Design review of an antibody Fv against an SseB N-terminal domain protein

The target, an SseB protein N-terminal domain-containing protein from Pseudonocardiales: MEDRPVIPPMVYLACDSVDGDDFIVHVRATKDDERAVFVYSAYDRLLNCCGPHQRWVVLPTRNLERVAEHVHFDMILIDIEMPEELRRKAA

The starting Fv, with heavy (HC) and light (LC) chains each numbered sequentially: VH: QVQLVQSGAEVKKPGSSVKVSCRASGGILINMILSWVRQAPGQGLEWMGGINITSGTAHYAQKFQGRVTITADASTSTAYMELSSLRSEDTAVYYCARVLRLKTPGSPSPLNLLIYWGQGTLVTVSS VL: AIRMTQSPSSVSASVGDRVTITCRASQSDGFLLAWYQQKPGKAPKLLIYSNSILASGVPSRFSGSGSGTDFTLTISSLQPEDFATYYCQQSEGYYVTFGPGTKVDIK

Predicted starting complex, target first:
């Protein structure tokens, strides 16, 4: 019997912009003065948590630490609801 | 290509103090959470404490509370760990490591991942 | 505070063997777990996080599984470079706890 993985092998990373191969990761400050990024295990979870206007890229889950080499953040939030006031509006 | 570069090895007498530095270098600035972990010869890993470099807020393992002081200088991306009242049992390699925290809805607490480690600083306490 | 044990404390195995290391946490229902590899004279290296996710650059012969209080690290076909000590790790708030380690020696 195989245990179901907690997180799938590919995830959706929430972004402020996506332009071809270039993207800007969405980073938010938490109440504890930490910087967080938002990651989703499935597209329908991204839609439910962030709404239909959220931009994103798909990347292998094992590469999340490599994103930290290029983007300043302290925390990865997985499948966490984006607060309504922070959600992207239609462009 | 983020690197954590620690200060060099030290030989100390019992009763003295040691201060080890850990500087982030490379193409990105990491004004983040760092941990200090030590390892006595032939022994396991022992977490000592950590600091959020941006806020200056430090947390200490209960075992080291009162003997360890962890500080940071955000302008130089450098953290420091000072251990006082040294004993021979404090002979160890001292590591700093960058912490990345991971939170899921089902977990009661974030997992603190030590994603990048410094090269280690050997501190030898002998008379 | 989280208490952790690892089993076995050491193992001798041949190249090509399947090696399984276990880690038990005292009370950590839902707490996520990481594994680290440490070779002699080197700093530890993150190997697996969130119970089962391989860190970047980690060969696919490594796998992690488990939940609740019982977790395993498996090396499906041991290679000479896997000769190391393996540590599990959990955290609570800002506090970090390591398991005592399992030394893997090649017979």
């Amino acid at each position: 019997m195989e245990d179901r993985p907690v997180i799938p092998p590919m995830v959706y990373l929430a972004c402020d912009s996506v332009d071809g191969d270039d993207f800007i990761v969405h980073v938010r400050a938490t109440k504890d003065d930490e910087r967080a990024v938002f990651v989703y295990s499935a597209y329908d979870r991204l839609l439910n948590c962030c709404g239909p206007h959220q931009r994103w890229v798909v990347l292998p889950t094992r590469n999340l630490e490599r994103v930290a080499e290029h983007v300043h953040f302290d925390m990865i939030l997985i499948d966490i609801e984006m607060p309504e006031e922070l959600r992207r509006k239609a462009a | 290509q983020v690197q954590l570069v620690q200060s060099g090895a030290e030989v100390k007498k019992p009763g003295s103090s040691v201060k080890v530095s850990c500087r982030a270098s490379g193409g990105i600035l990491i004004n983040m959470i760092l941990s200090w972990v030590r390892q006595a010869p032939g022994q396991g890993l022992e977490w000592m404490g950590g600091i959020n470099i941006t806020s200056g807020t430090a947390h200490y393992a209960q075992k080291f509370q009162g003997r360890v002081t962890i500080t940071a200088d955000a302008s130089t991306s450098t953290a420091y760990m000072e251990l006082s009242s040294l004993r021979s049992e404090d002979t160890a390699v001292y590591y700093c490591a960058r912490v990345l925290r991971l939170k899921t809805p089902g977990s009661p607490s974030p997992l603190n991942l030590l994603i990048y480690w410094g090269q280690g600083t050997l501190v030898t306490v002998s008379s | 505070a989280i208490r952790m044990t690892q089993s076995p404390s050491s193992v001798s195995a041949s190249v090509g063997d399947r090696v399984t290391i276990t880690c038990r946490a005292s009370q950590s229902d839902g707490f996520l777990l990481a594994w680290y590899q440490q070779k002699p004279g080197k700093a530890p290296k993150l190997l697996i996080y969130s119970n089962s996710i391989l860190a970047s650059g980690v060969p696919s012969r490594f796998s992690g599984s488990g939940s609740g209080t019982d977790f395993t690290l498996t090396i499906s076909s041991l290679q000479p470079e896997d000769f190391a000590t393996y540590y599990c790790q959990q955290s609570e708030g800002y506090y970090v706890t390591f398991g005592p380690g399992t030394k893997v020696d090649i017979k």

All structures and binding changes here are computed predictions, and none is confirmed by measurement.

1. Engineered into the starting design, HC R98K and HC Y116D are predicted to loosen binding. In CDR-H3, HC R98 hydrogen-bonds to the backbone of target F73, and HC Y116 to target E69. The lysine only grazes target A68, and the short, acidic aspartate cannot replace tyrosine as a donor to glutamate. Either loss could be responsible.

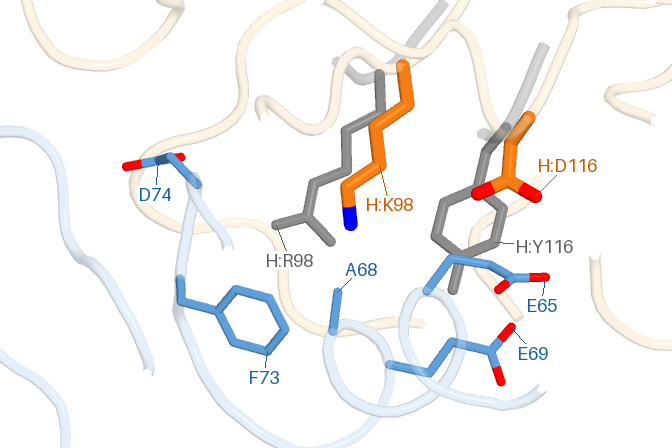
HC R98K and HC Y116D near target A68, E69 and F73, with old side chains gray, new ones orange and target residues blue. These views use one predicted model apiece and draw its polar contacts as dashes; the discussion ignores those that don't recur across predictions.

2. If the incumbent, still the starting design, is edited by HC R98L and LC S56D, it is expected to bind less strongly. Leucine cannot supply the hydrogen bond to target F73. In CDR-L2, the aspartate gains a salt bridge with target R66 but gives up serine's backbone bond to target R62. The new charge pair apparently does not cover the losses.

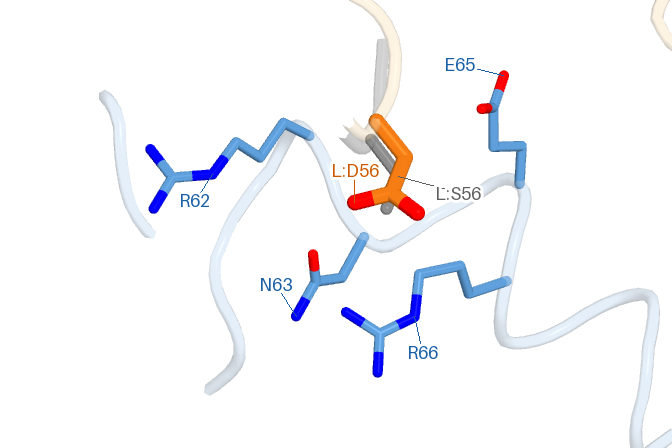
LC S56D beside target R62, E65 and R66.

3. If HC L29F and LC Y94P are applied, predicted binding goes down. HC L29 in CDR-H1 rests against target H72, a contact the larger phenylalanine does not keep. Proline in CDR-L3 loses both tyrosine's hydrogen bond and its packing with target E34. Their separate costs are unknown.

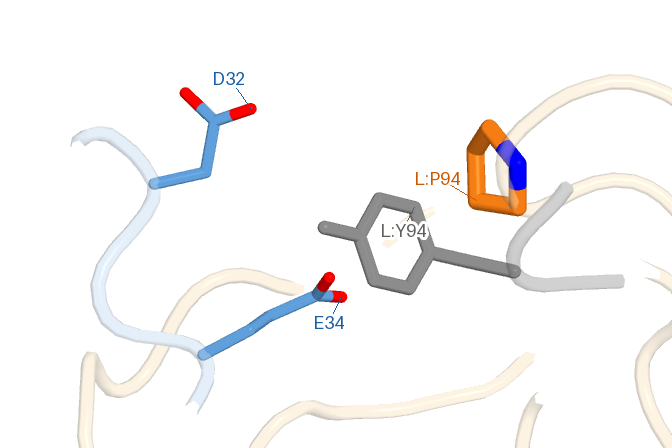
LC Y94P near target D32 and E34.

4. With HC T54L and LC S56Y, the modelled interaction is essentially undisturbed, and the incumbent stays. HC position 54 in CDR-H2 loses only a glancing contact with target D33. The new tyrosine lies against target N63 and R66 and keeps the backbone bond to E65, though not to R62. Elsewhere, LC Y94 loses its hydrogen bond to target E34. Neither lost bond looks essential, which casts suspicion on HC R98L in mutant 2.

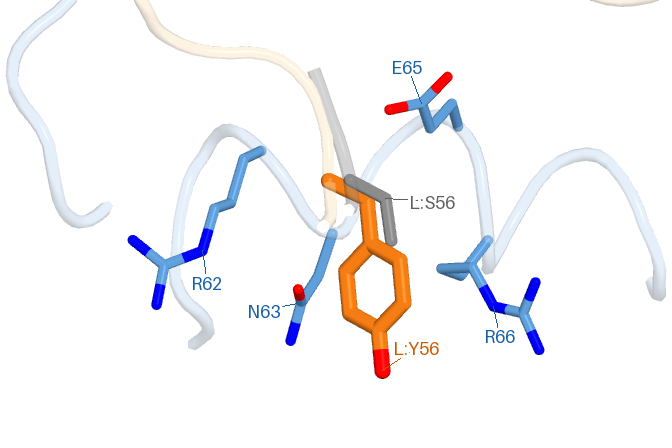
LC S56Y among target R62, N63, E65 and R66.

5. HC L100T and HC Y116P are predicted to loosen binding sharply. HC L100 in CDR-H3 sits against target F73, D74 and I76, and threonine offers this largely hydrophobic patch less nonpolar surface. Proline removes the donor to target E69 and may distort the loop's base. The mutant has no reliable modelled complex, so both explanations are inferences.

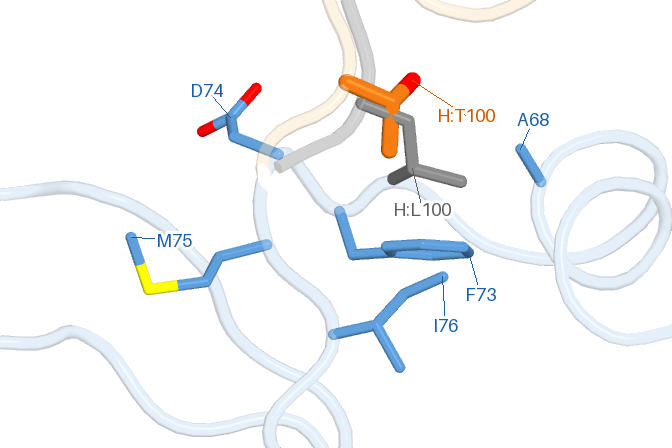
HC L100T near target F73, D74 and I76.

6. Edited by HC I115N and LC S50K, the binder is expected to bind much less strongly. The asparagine turns a marginal contact with target E65 into a hydrogen bond, while the lysine loses serine's slight touch on target I7. Elsewhere, HC R98 loses its bond to target F73 and HC I33 parts from target E34. The new bond may come at the price of a shifted fit.

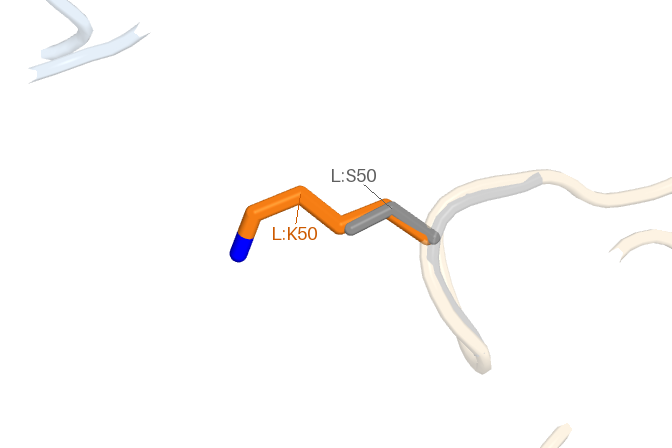
LC S50K, with the old binder laid onto the new pose and no target residue close enough to draw.

7. If HC S55E and LC I53M are applied, computed binding goes down. Where serine in CDR-H2 just brushes target D33, glutamate brings a like charge close. Methionine in CDR-L2 keeps isoleucine's contacts with target I7 and T61. HC I28 also gains target H72, while HC I33 loses target E34. Repulsion is a plausible cause, though it is not isolated.

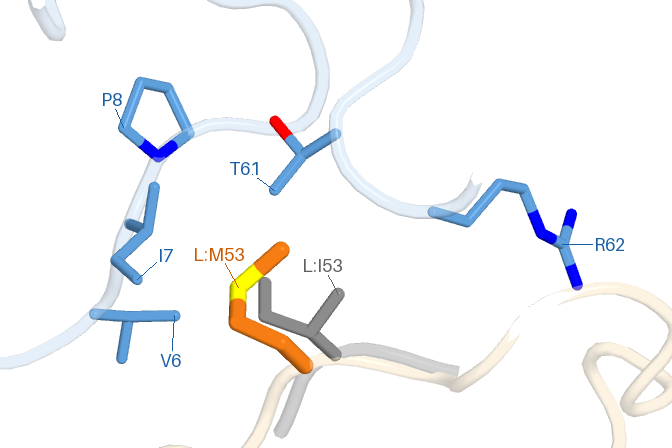
LC I53M beside target I7, T61 and R62.

8. HC L102I and LC L32T leave the predicted interaction about as it is, and neither is kept. Isoleucine in CDR-H3 retains leucine's contact with target I78 and adds I76, so this hydrophobic surface seems to accept either isomer. LC position 32 makes no lasting contact before or after.

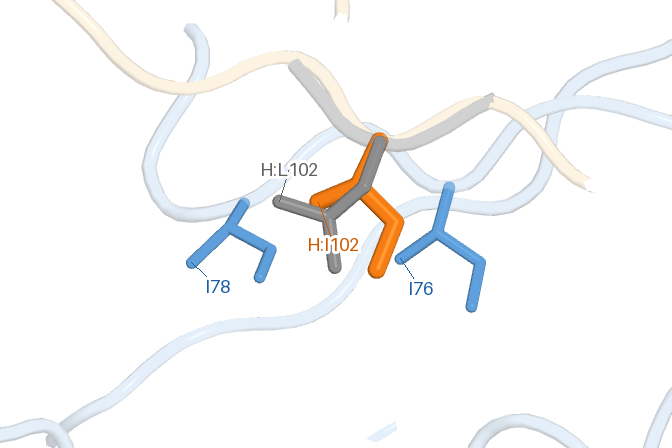
HC L102I against target I76 and I78.

9. Engineered into the incumbent, HC T54P and HC L102D loosen predicted binding severely. No dependable complex emerges. Aspartate would put a charge where leucine covers target I78, which is probably costly, although proline could also bend CDR-H2 near target D33.

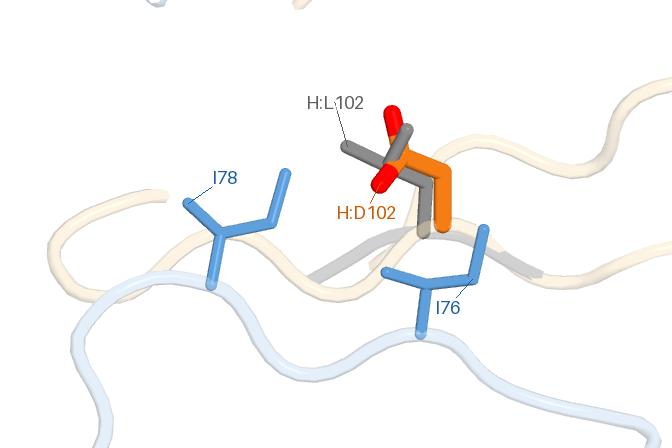
HC L102D near target I76 and I78, with the mutant laid onto the earlier design's pose.

10. If the binder is edited by HC N52F and LC Y94W, it is expected to bind about as strongly. Phenylalanine in CDR-H2 settles against target D33 and E34, which asparagine only skims. Tryptophan loses tyrosine's hydrogen bond and most of its contact with E34, while LC Y49 gains a bond to target E65. Gains and losses may cancel, and the incumbent stays.

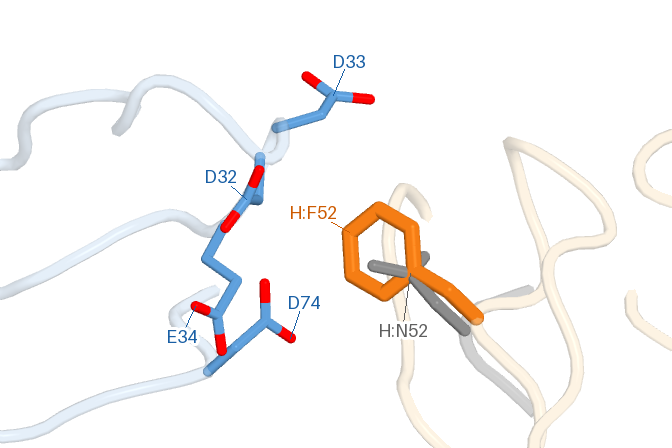
HC N52F beside target D32, D33 and E34.

11. If HC M32Y and HC L100K are applied, predicted binding falls steeply. The mutant cannot be placed with confidence. Lysine brings a charge to the patch formed by target F73 and I76, and nearby D74 apparently does not compensate. Tyrosine may also crowd target H72 and D74, which the CDR-H1 methionine only grazes.

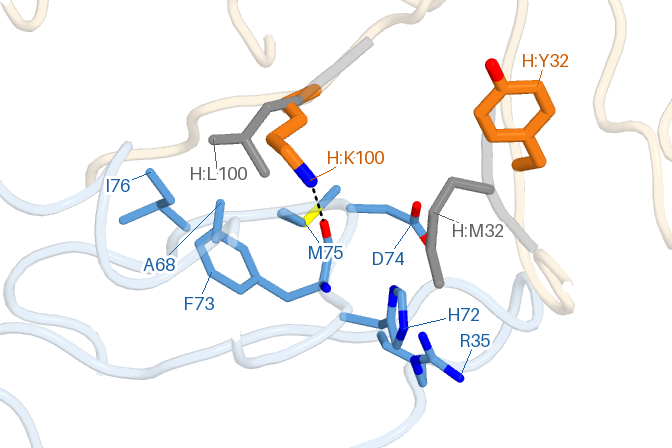
HC L100K and HC M32Y near target H72, F73, D74 and I76.

12. Due to HC L102R and LC Y49F, the modelled interaction is badly undermined. Phenylalanine lacks the hydroxyl with which this framework tyrosine can bond to the backbone of target T61. Arginine, like aspartate earlier, sets a charge against target I78. Without a trustworthy structure, a need for nonpolar character at HC position 102 remains an inference.

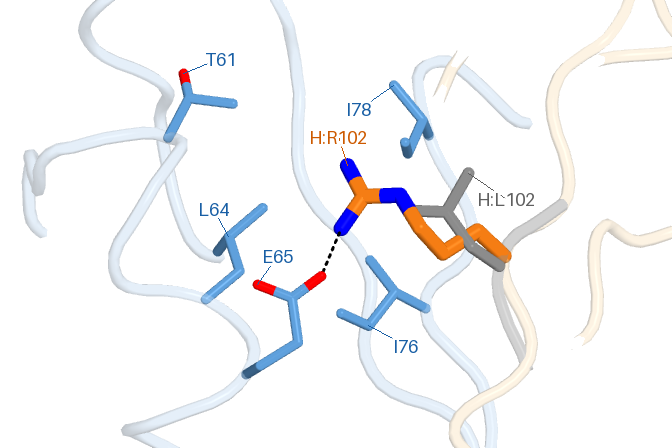
HC L102R near target E65, I76 and I78.

13. HC R98W and HC K103V are predicted to loosen binding greatly, leaving no credible complex. Tryptophan is a bulky substitute for the arginine that reaches target F73. HC K103 pairs its backbone with target I76 and I78 and lies along L77. Valine could keep the backbone bonds in principle, but offers a much shorter side chain.

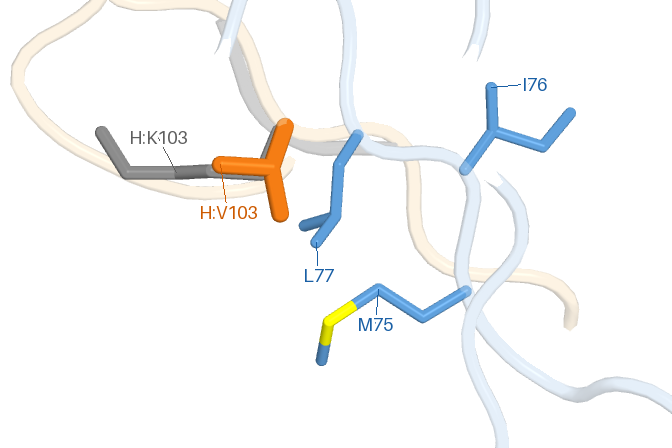
HC K103V near target M75, I76 and L77.

14. Edited by LC I53Q and LC Y94N, the incumbent is expected to bind less strongly. The polar glutamine keeps isoleucine's contact with target I7 but loses T61, and asparagine seems too short to reach target E34 as tyrosine does. Framework residue LC V58 also loses its backbone bond to target R62, so the damage may extend beyond the substituted residues.

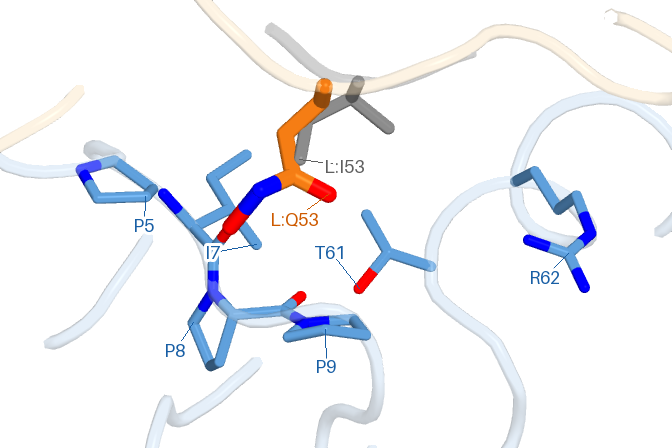
LC I53Q near target I7, T61 and R62.

15. If HC L29F and HC L100Y are applied, computed binding drops sharply, with no reliable pose. HC L29F also appears in the milder decline of mutant 3, which points tentatively to the tyrosine. Its ring may be too large for the space leucine fills beside target F73 and I76.

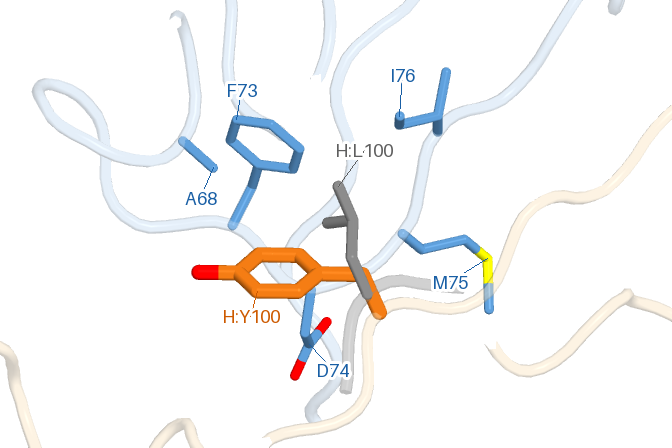
HC L100Y near target A68, F73 and I76.

16. Due to HC L100I and LC I53V, the predicted interaction is reinforced, and this mutant becomes the incumbent. Isoleucine keeps leucine's contacts with target F73 and I76, though not D74 in this model. The smaller valine still meets target I7 and T61. Compact, beta-branched hydrophobic side chains may fit these surfaces better, but no new contact explains the gain, and neither substitution can be credited alone.

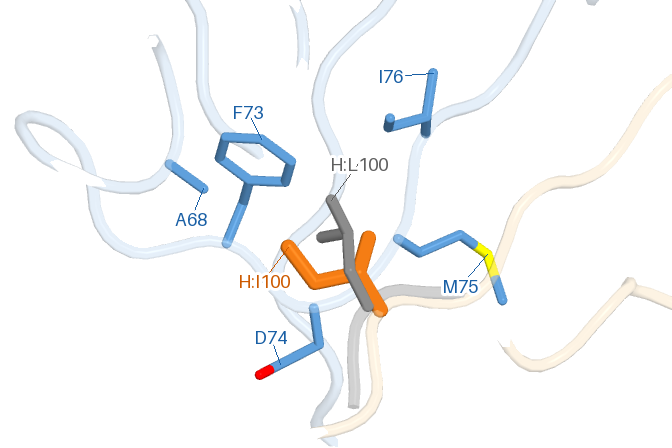
HC L100I against target F73, D74 and I76.

17. Engineered into the new incumbent, HC I30K and HC I33L tighten predicted binding, and both are carried forward. In CDR-H1, position 30 makes no persistent contact as either residue, and leucine at 33 keeps target D74 but loses E34. The contacts do not account for the improvement. Lysine may suit this acidic target at longer range.

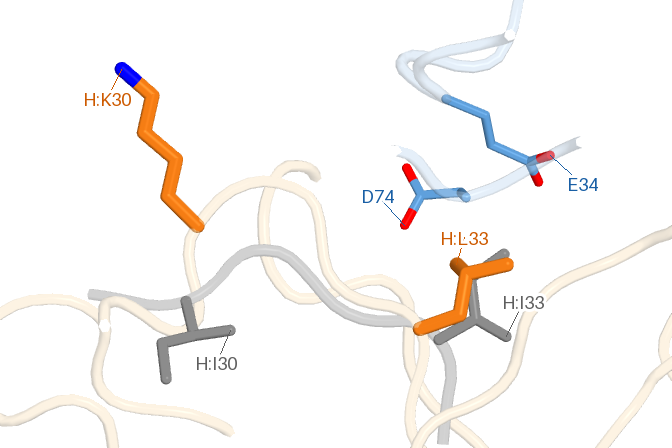
HC I33L and HC I30K, with target E34 and D74.

18. If this incumbent is edited by HC R98F and HC R101S, it is expected to bind far less strongly. No convincing complex is found. Phenylalanine cannot donate the hydrogen bond to target F73. Serine could preserve HC R101's backbone pairing with target D74 and I76, but gives up the salt bridge to E34 and probably the packing against M75.

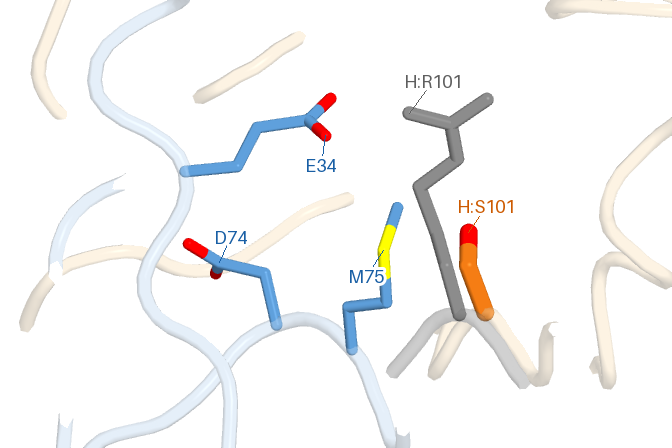
HC R101S near target E34, D74 and M75.

The best design is mutant 17, which carries HC I30K, HC I33L, HC L100I and LC I53V. It is predicted to bind better than the start, with moderate confidence in the modelled interface.

Its sequence: VH: QVQLVQSGAEVKKPGSSVKVSCRASGGILKNMLLSWVRQAPGQGLEWMGGINITSGTAHYAQKFQGRVTITADASTSTAYMELSSLRSEDTAVYYCARVIRLKTPGSPSPLNLLIYWGQGTLVTVSS VL: AIRMTQSPSSVSASVGDRVTITCRASQSDGFLLAWYQQKPGKAPKLLIYSNSVLASGVPSRFSGSGSGTDFTLTISSLQPEDFATYYCQQSEGYYVTFGPGTKVDIK

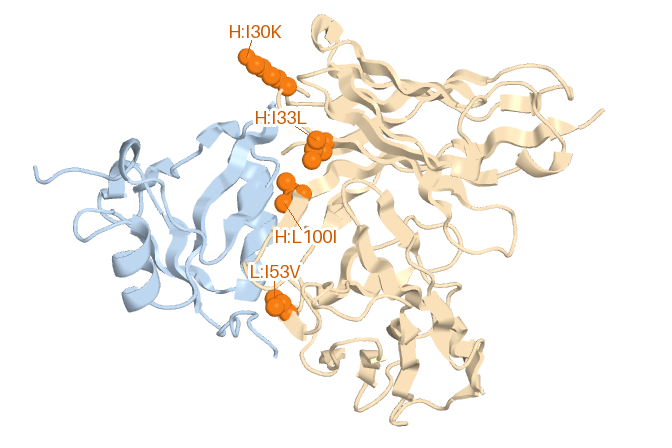
The final complex, with the target pale blue, the binder pale orange and side chains that differ from the start as orange spheres.

The predictions favor a binder whose CDR-H3 runs along target residues 73 to 80, with HC R101 and HC K103 pairing backbone to backbone with target D74, I76 and I78. They favor leucine or isoleucine at HC 100, against target F73 and I76, and at HC 102, against I78. Arginine appears best kept at HC 98 for the F73 backbone and at HC 101 for target E34. Every mutant replacing either fares worse, though always alongside another substitution.

On the light chain, the models favor a compact hydrophobic residue at LC 53 against target I7 and T61, tyrosine at LC 49 for hydrogen bonds to T61 and E65, and LC 56 and 58 positioned for backbone bonds to target R62 and E65. An aromatic residue at LC 94 seems preferable beside target E34, while HC 52 and LC 56 appear to have room for a ring.

The predictions argue against charged or polar side chains at HC 100 and 102, a bulky ring at HC 100, an acid beside target D33, and adding peripheral polar contacts at the expense of the CDR-H3 bonds.